# Nanobody substitutions against a DUF2383 domain-containing protein from Mycoplasmatota

Target sequence: MAENKNALDELNKGCTIGIEAINSLMNKVNNHELKNTLEKLLKIYDKIEDKIHVQYNKYSGEEPHEIGSFEKVMTNYMSNMKTMMDHTDSKIVEVILQGINMGIIEGRKIINNKKIDKAVEKLLKEFIDDQEKIIEDLKKYL

Starting nanobody, numbered sequentially like the target: EVQLVESGGGVVQPGGSLRLSCVASRINFSIRMMAWYRQTPGNQRDWLATISSRGLTNYADSVKGRFTVSRDNAKNTVYLQMNSLRPEDTALYYCRDEPFGYWGQGTLVTVSS

This is the structural model for those sequences.
């Protein structure tokens, strides 16, 4: 059974959660260079969203998926992020890195386990690669 | 609680027009990709259109050229302008928060003489 629409929805969700997390924390960031790095990550998510958008017509015949277990994990992540008390730059980066790694893990699970077209797989790999590069830029602010 | 509320449905003659609205609450609307679907009895919901957070649009072939999706982020609202309506457009119309899968309750469009 093809699962392309579900994979696109999961990737879309990952990008949306990433954008929301950064937007919730950006005004609390002190270091200007860290702000610039987070803005670069926002642009990555925007780029991926645009690429996802053009794919939906191809998979319009696939039934939309029900909320799954990864959805619950991401909901808990957002709740914890919005209620956190420590807003030092180091803690903010720690929380952002946690979200990035969760997205990489889910993206890799989709690639390994779901029946998806090569075009959708390529988008997931691009998302993962871009996220891994940003991890290297963020490490120095821990 | 997330709510998506569609409105603007009604009865219209073939060749007529309707504008549907979907007002979203308790979501960060400006960053959400939004979509319109429709459903006839006994069938699954059919995708019609998406609009990205940045306003890029995409359409199913069956409605391309007749339907236009738009958004007003200040009002947390997504619209579907439906022109040149046909009897086969008769359906329950839903908006959807694509990334998170939230649905509205739908608004009924009936196209008949």
């Amino acid at each position: 059974m093809a699962e392309n629409k579900n994979a696109l929805d999961e990737l879309n969700k990952g990008c949306t959660i990433g954008i929301e997390a950064i937007n919730s924390l950006m005004n609390k960031v002190n270091n200007h260079e860290l702000k610039n790095t987070l803005e670069k990550l926002l642009k990555i998510y925007d780029k991926i969203e645009d690429k996802i958008h053009v794919q939906y017509n191809k998979y319009s015949g696939e039934e939309p998926h029900e909320i799954g277990s990864f959805e619950k994990v991401m909901t808990n992540y957002m709740s914890n992020m919005k209620t956190m008390m420590d807003h030092t730059d180091s803690k903010i980066v720690e929380v952002i890195l946690q979200g990035i790694n969760m997205g990489i893990i889910e993206g890799r699970k989709i690639i390994n386990n779901k029946k998806i077209d090569k075009a959708v797989e390529k988008l997931l790999k691009e998302f993962i690669d871009d996220q891994e590069k940003i991890i290297e830029d963020l490490k120095k602010y821990l | 609680e997330v709510q998506l509320v569609e409105s603007g449905g009604g009865v219209v003659q073939p060749g007529g027009s309707l504008r549907l609205s979907c007002v979203a609450s308790r979501i960060n609307f400006s960053i959400r990709m939004m979509a319109w679907y429709r459903q006839t009895p006994g069938n699954q919901r059919d995708w019609l259109a998406t609009i990205s957070s940045r306003g890029l649009t995409n359409y199913a072939d069956s409605v391309k050229g007749r339907f236009t999706v738009s958004r007003d982020n200040a009002k947390n609202t997504v619209y579907l302008q439906m022109n040149s309506l046909r009897p086969e457009d008769t359906a329950l119309y839903y908006c959807r928060d694509e990334p998170f899968g939230y649905w509205g309750q739908g608004t009924l469009v009936t196209v008949s003489s």

All structures and binding effects here are computed predictions that have not been tested by experiment.

1. With Thr57→Ala in CDR2, the nanobody is predicted to bind about as well as before, so the starting design stays. Binder residue 57 hydrogen-bonds to target His53 through its backbone, which alanine does too. The threonine side chain therefore seems to add little.

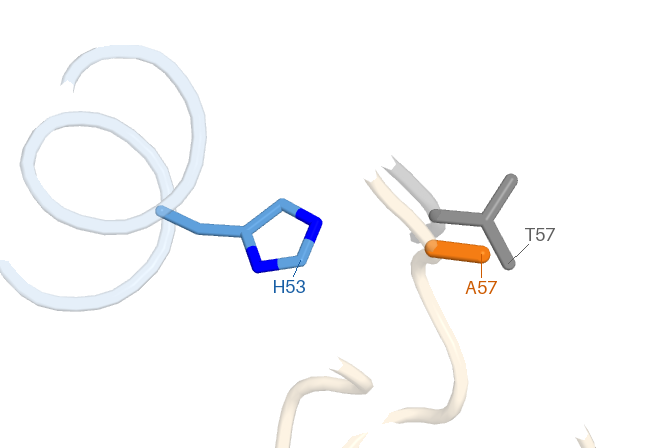
Thr57→Ala beside target His53, with the old side chain gray, the new one orange and target residues blue. In every panel, a dashed line is a polar contact in that particular model; the discussion ignores those that don't recur across predictions.

2. The mutant combining Tyr59→Asn in CDR2 and Phe100→Leu in CDR3 is expected to be a weaker binder and is dropped. It has no reliable modeled pose. Binder Tyr59 only grazed target Asn57, whereas Phe100 lay against target Lys13, Thr16, Ile17 and Glu71. Losing that broad ring is the likelier cause, though the two effects cannot be separated.

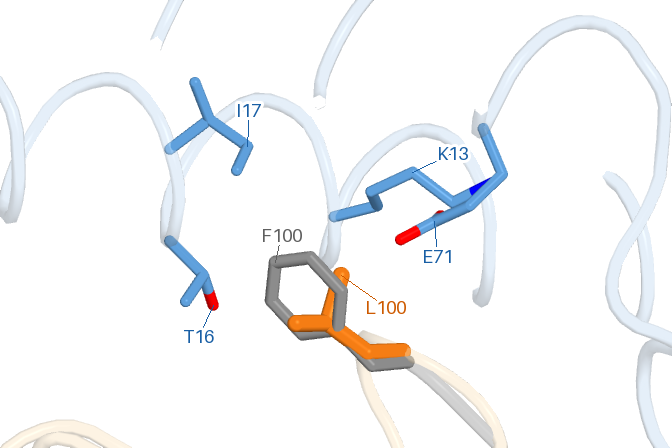
Phe100→Leu with target Lys13, Thr16, Ile17 and Glu71.

3. Ile31→Trp in CDR1, together with Pro99→Phe in CDR3, is predicted to bind far worse and is set aside. Binder Ile31 rested on target Thr16, Ile19 and Glu20, and Pro99 on target Asn12, Lys13 and Thr16, all along one helix. The mutant cannot be placed with confidence. Either bulky ring might crowd the helix, and removing proline may also loosen CDR3.

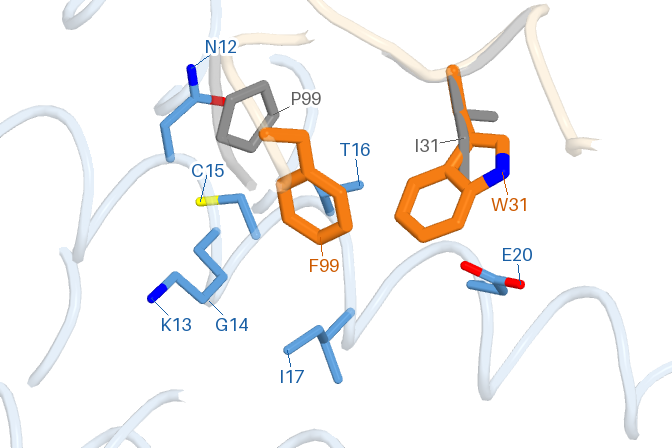
Ile31→Trp and Pro99→Phe laid onto the earlier pose, near target Asn12, Lys13, Thr16, Ile17 and Glu20.

4. Pairing Asn28→Glu in CDR1 with Arg54→Tyr in CDR2 gives what is expected to be a much weaker binder, and neither is kept. No dependable pose emerges. Binder Arg54 formed salt bridges with target Asp46 and Asp50, which neutral tyrosine cannot replace. Binder Asn28 only brushed target Glu20, but a glutamate there could add repulsion.

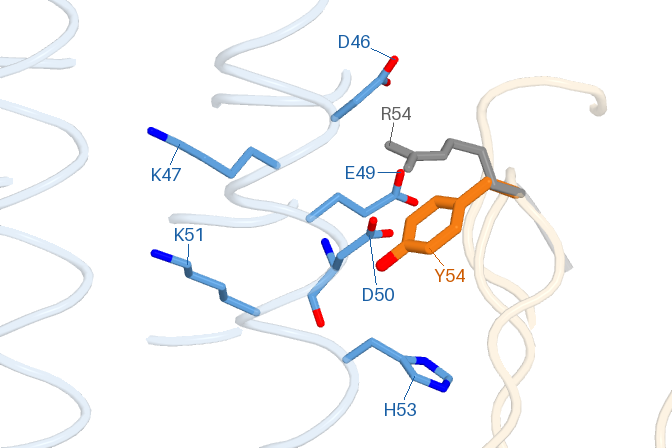
Arg54→Tyr laid onto the earlier pose, near target Asp46, Glu49, Asp50 and His53.

5. Arg54→Ile alone is predicted to bind far worse, again without a trustworthy pose, and is discarded. Besides its salt bridges, the arginine packed against target Asp46 and hydrogen-bonded to its backbone. Isoleucine offers neither charge nor a side-chain hydrogen-bond donor. This acidic patch appears to need a positive partner, which could also account for the previous mutant.

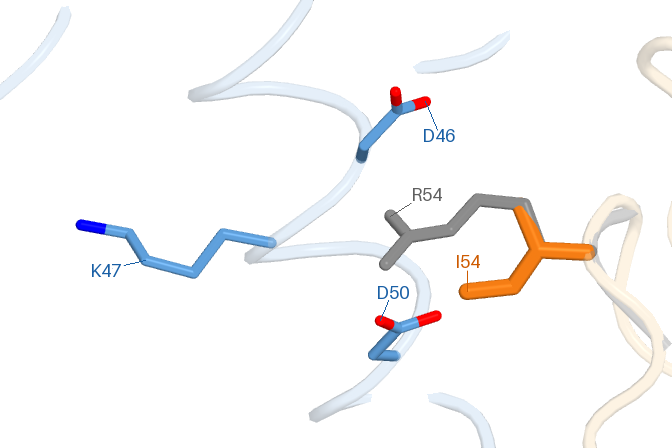
Arg54→Ile laid onto the earlier pose, near target Asp46, Lys47 and Asp50.

6. A weaker binder is expected from Leu56→Tyr in CDR2 plus Arg96→Lys in CDR3, so the starting design remains the best design so far. The new tyrosine keeps leucine's contacts with target Asp50 and His53. Binder Lys96, however, loses arginine's salt bridge to target Asp9 and its packing on Pro64, and sits near the like charge of target Lys5. Elsewhere, losses such as binder Trp103's contact with target Pro64 accompany gains such as binder Glu98's with target Tyr56. The contacts point toward position 96, suggesting that preserving a charge need not preserve its geometry.

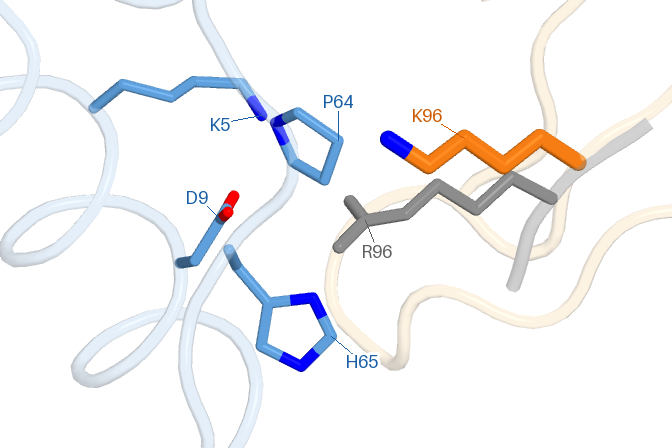
Arg96→Lys with target Lys5, Asp9, Pro64 and His65.

7. The mutant with Met33→Pro in CDR1 and Phe100→Val in CDR3 is predicted to bind much worse and goes no further. Its pose is uncertain. Binder Met33 reached target His53 and Tyr56, and proline both shortens that reach and constrains the backbone. Valine probably covers less of target Lys13, Thr16 and Ile17 than phenylalanine did. Either change could be responsible.

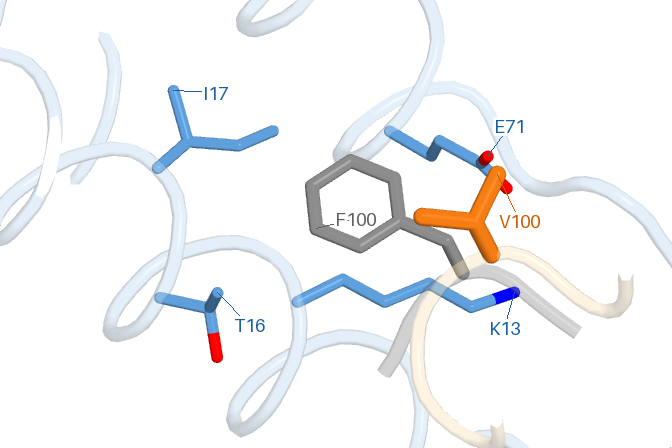
Phe100→Val with target Lys13, Thr16, Ile17 and Glu71.

8. Glu98→Val in CDR3 is expected to make a stronger binder, and this mutant becomes the best design so far. The glutamate sat close to target Asp9, placing negative charge against negative charge. Valine removes that conflict and packs against target Tyr56, as binder Trp47 now does too. These gains apparently outweigh the loss of binder Met33's contact with Tyr56 and binder Tyr37's hydrogen bond to target Lys5.

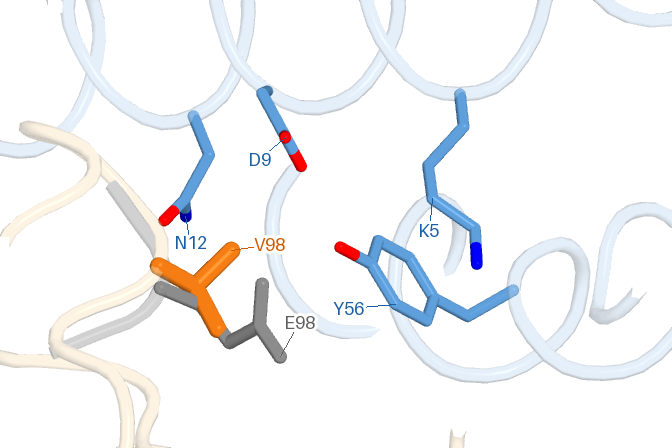
Glu98→Val with target Lys5, Asp9, Asn12 and Tyr56.

9. At the same position, Val98→Tyr is predicted to bind far worse, so valine stays. Valine fitted against target Tyr56, but the tyrosine mutant has no convincing pose. Since both residues are neutral, removing glutamate's charge cannot be the whole story. The site probably also needs a compact side chain.

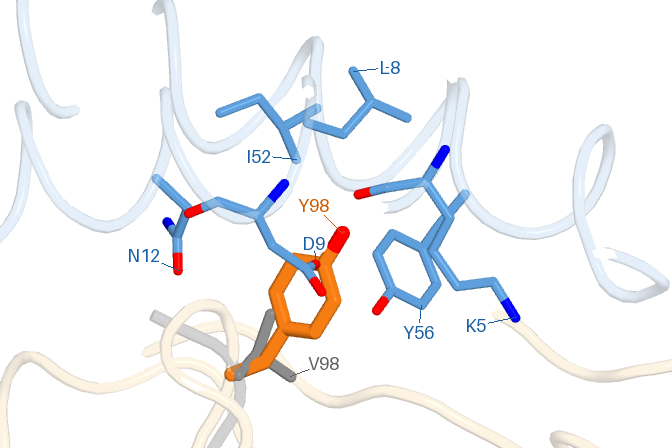
Val98→Tyr laid onto the earlier pose, near target Lys5, Leu8, Asp9, Asn12, Ile52 and Tyr56.

10. The CDR3 substitutions Phe100→Gln and Tyr102→Gln are expected to give a much weaker binder and are not retained. In the Val98 design, binder Phe100 packs on target Lys13 and Ile17, while Tyr102 lies on target Ile67 and hydrogen-bonds to Glu71. Binder Gln100 merely skims target Glu66 and Glu71, and Gln102 makes no lasting contact. Flexible polar side chains seem poor replacements for these rings, although the share of each is unknown.

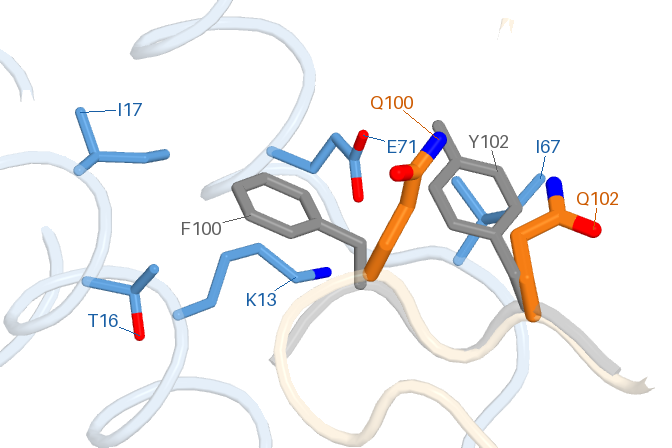
Phe100→Gln and Tyr102→Gln with target Lys13, Thr16, Ile17, Ile67 and Glu71.

11. Tyr59→His in CDR2 leaves predicted binding essentially unchanged, and the Val98 design remains the best design so far. Both residues only graze target Asn57. Nearby, binder Thr50 trades packing on target His53 for a hydrogen bond to it and contact with target Tyr56. The side chain at 59 looks peripheral, which fits the suspicion that Phe100→Leu drove the second mutant's result.

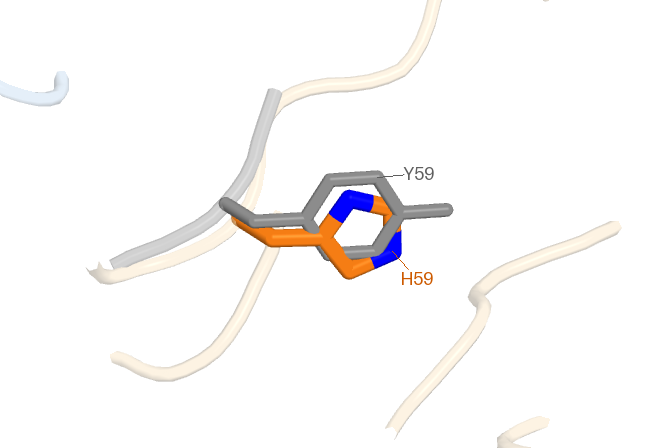
Tyr59→His, with no target residue close enough to be drawn.

12. With Met33→Phe in CDR1 and Ser53→Arg in CDR2, the nanobody is predicted to bind better, and both are carried forward. Binder Phe33 keeps the contacts that methionine made with target Glu49 and His53 in the Val98 design and adds Asn12 and Tyr56. Binder Ser53 hydrogen-bonded to target Glu49, whereas arginine forms salt bridges with Asp46 and Glu49 and packs on target Ile19. Binder Tyr102 loses its hydrogen bond to target Glu71. Wider packing and a better charge match are both plausible contributors, but neither is tested alone.

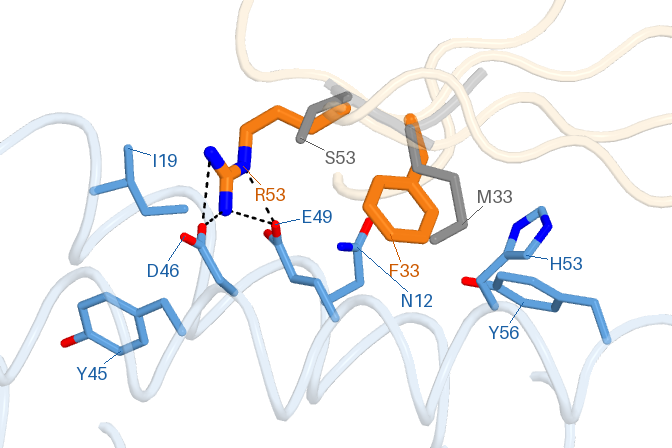
Met33→Phe and Ser53→Arg with target Asn12, Ile19, Asp46, Glu49, His53 and Tyr56.

13. Ile31→Leu in CDR1 with Thr50→Met in CDR2 is expected to yield a stronger binder, making this the best design so far. Binder Leu31 keeps target Ile19 and Glu20 but leaves Thr16, and Met50 rests on target Tyr56 just as threonine did. Binder Tyr59 gains a backbone hydrogen bond to target Asn57, while binder Ser52 and Leu56 lose packing and a backbone hydrogen bond, respectively, with target His53. These exchanges do not clearly explain the gain.

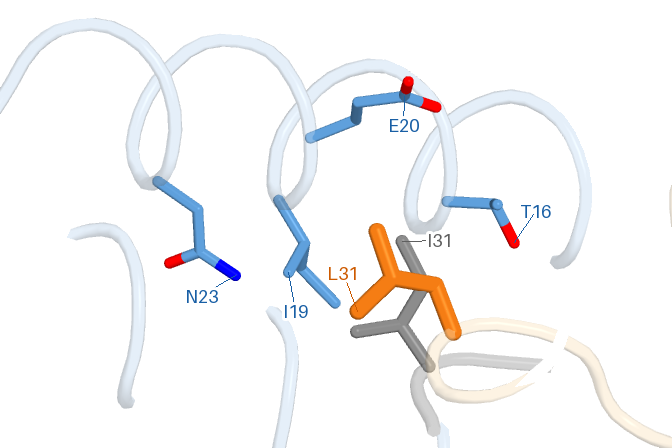
Ile31→Leu with target Thr16, Ile19, Glu20 and Asn23.

14. For Pro99→Arg in CDR3, the prediction is far worse binding with no reliable pose, so proline stays. It nestles against target Asn12, Lys13 and Thr16, and its backbone hydrogen-bonds to target His65. Arginine is longer, more flexible and could be repelled by Lys13. With the earlier phenylalanine mutant, this suggests that the position suits a small, rigid residue.

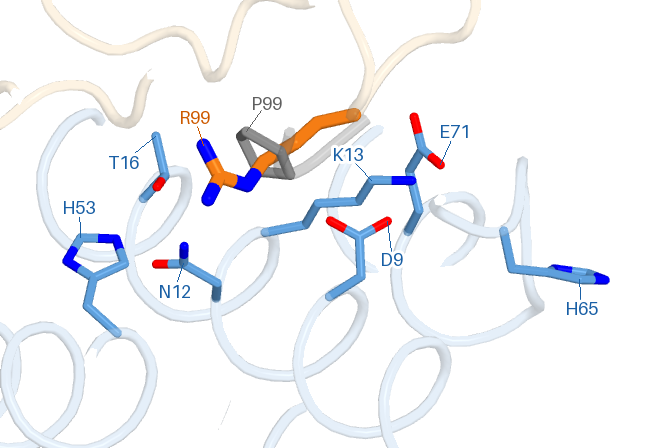
Pro99→Arg near target Asp9, Asn12, Lys13, Thr16, His65 and Glu71.

15. Phe33→Ile in CDR1 plus Arg53→Lys in CDR2 is expected to be a far weaker binder and is not adopted. Binder Phe33 packed on target Asn12, Glu49 and His53, but isoleucine only brushes Asn12 and Glu49. Binder Lys53 retains the salt bridges to target Asp46 and Glu49 yet loses Ile19, and binder Phe100 slips off target Thr16. A new salt bridge from binder Arg32 to target Glu20 does not compensate. Since the charge pairs survive, lost packing is the likely cause, from either substitution or both.

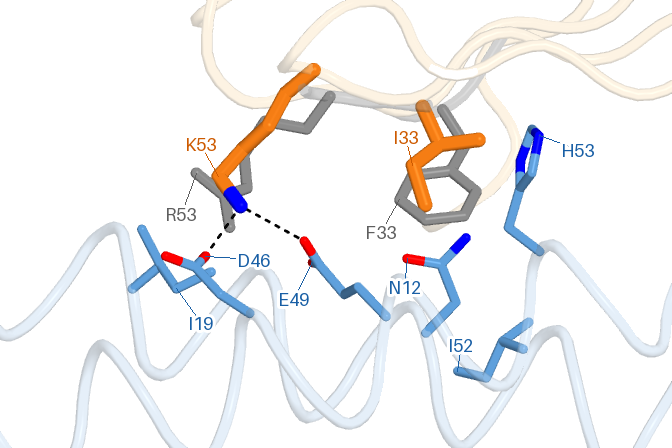
Phe33→Ile and Arg53→Lys with target Asn12, Ile19, Asp46, Glu49, Ile52 and His53.

The best design overall is mutant 13, which carries Ile31→Leu, Met33→Phe, Thr50→Met, Ser53→Arg and Glu98→Val. It has a confidently modeled interface and is predicted to bind far better than the starting nanobody.

Final sequence: EVQLVESGGGVVQPGGSLRLSCVASRINFSLRFMAWYRQTPGNQRDWLAMISRRGLTNYADSVKGRFTVSRDNAKNTVYLQMNSLRPEDTALYYCRDVPFGYWGQGTLVTVSS

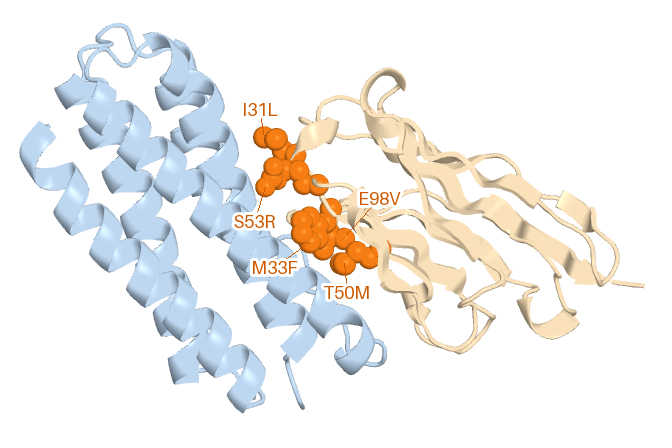
The final complex, with the target pale blue, the binder pale orange and side chains that differ from the start as orange spheres.

Against this target, the predictions favor positive charge facing its acidic Asp46, Glu49 and Asp50, supplied by binder Arg53 and Arg54. They also favor close packing along the target helix from Asn12 to Glu20, with an aliphatic residue at binder position 31, proline at 99 and an aromatic ring at 100. Around target His53 and Tyr56, the preferred design uses binder Phe33 and Met50, though support for each comes from paired substitutions. Binder Arg96, Tyr102 and Trp103 cover the target loop from Pro64 to Ile67, and position 98 does best when compact and neutral. Binder positions 57 and 59 bond through their backbones and tolerate at least modest changes.

The predictions argue against an acidic residue near target Asp9, bulky side chains at binder 98 or 99, and a neutral residue at 54. Every mutant that gives up Phe100 or swaps an interface arginine for lysine is also predicted to bind worse, although each carries a second substitution.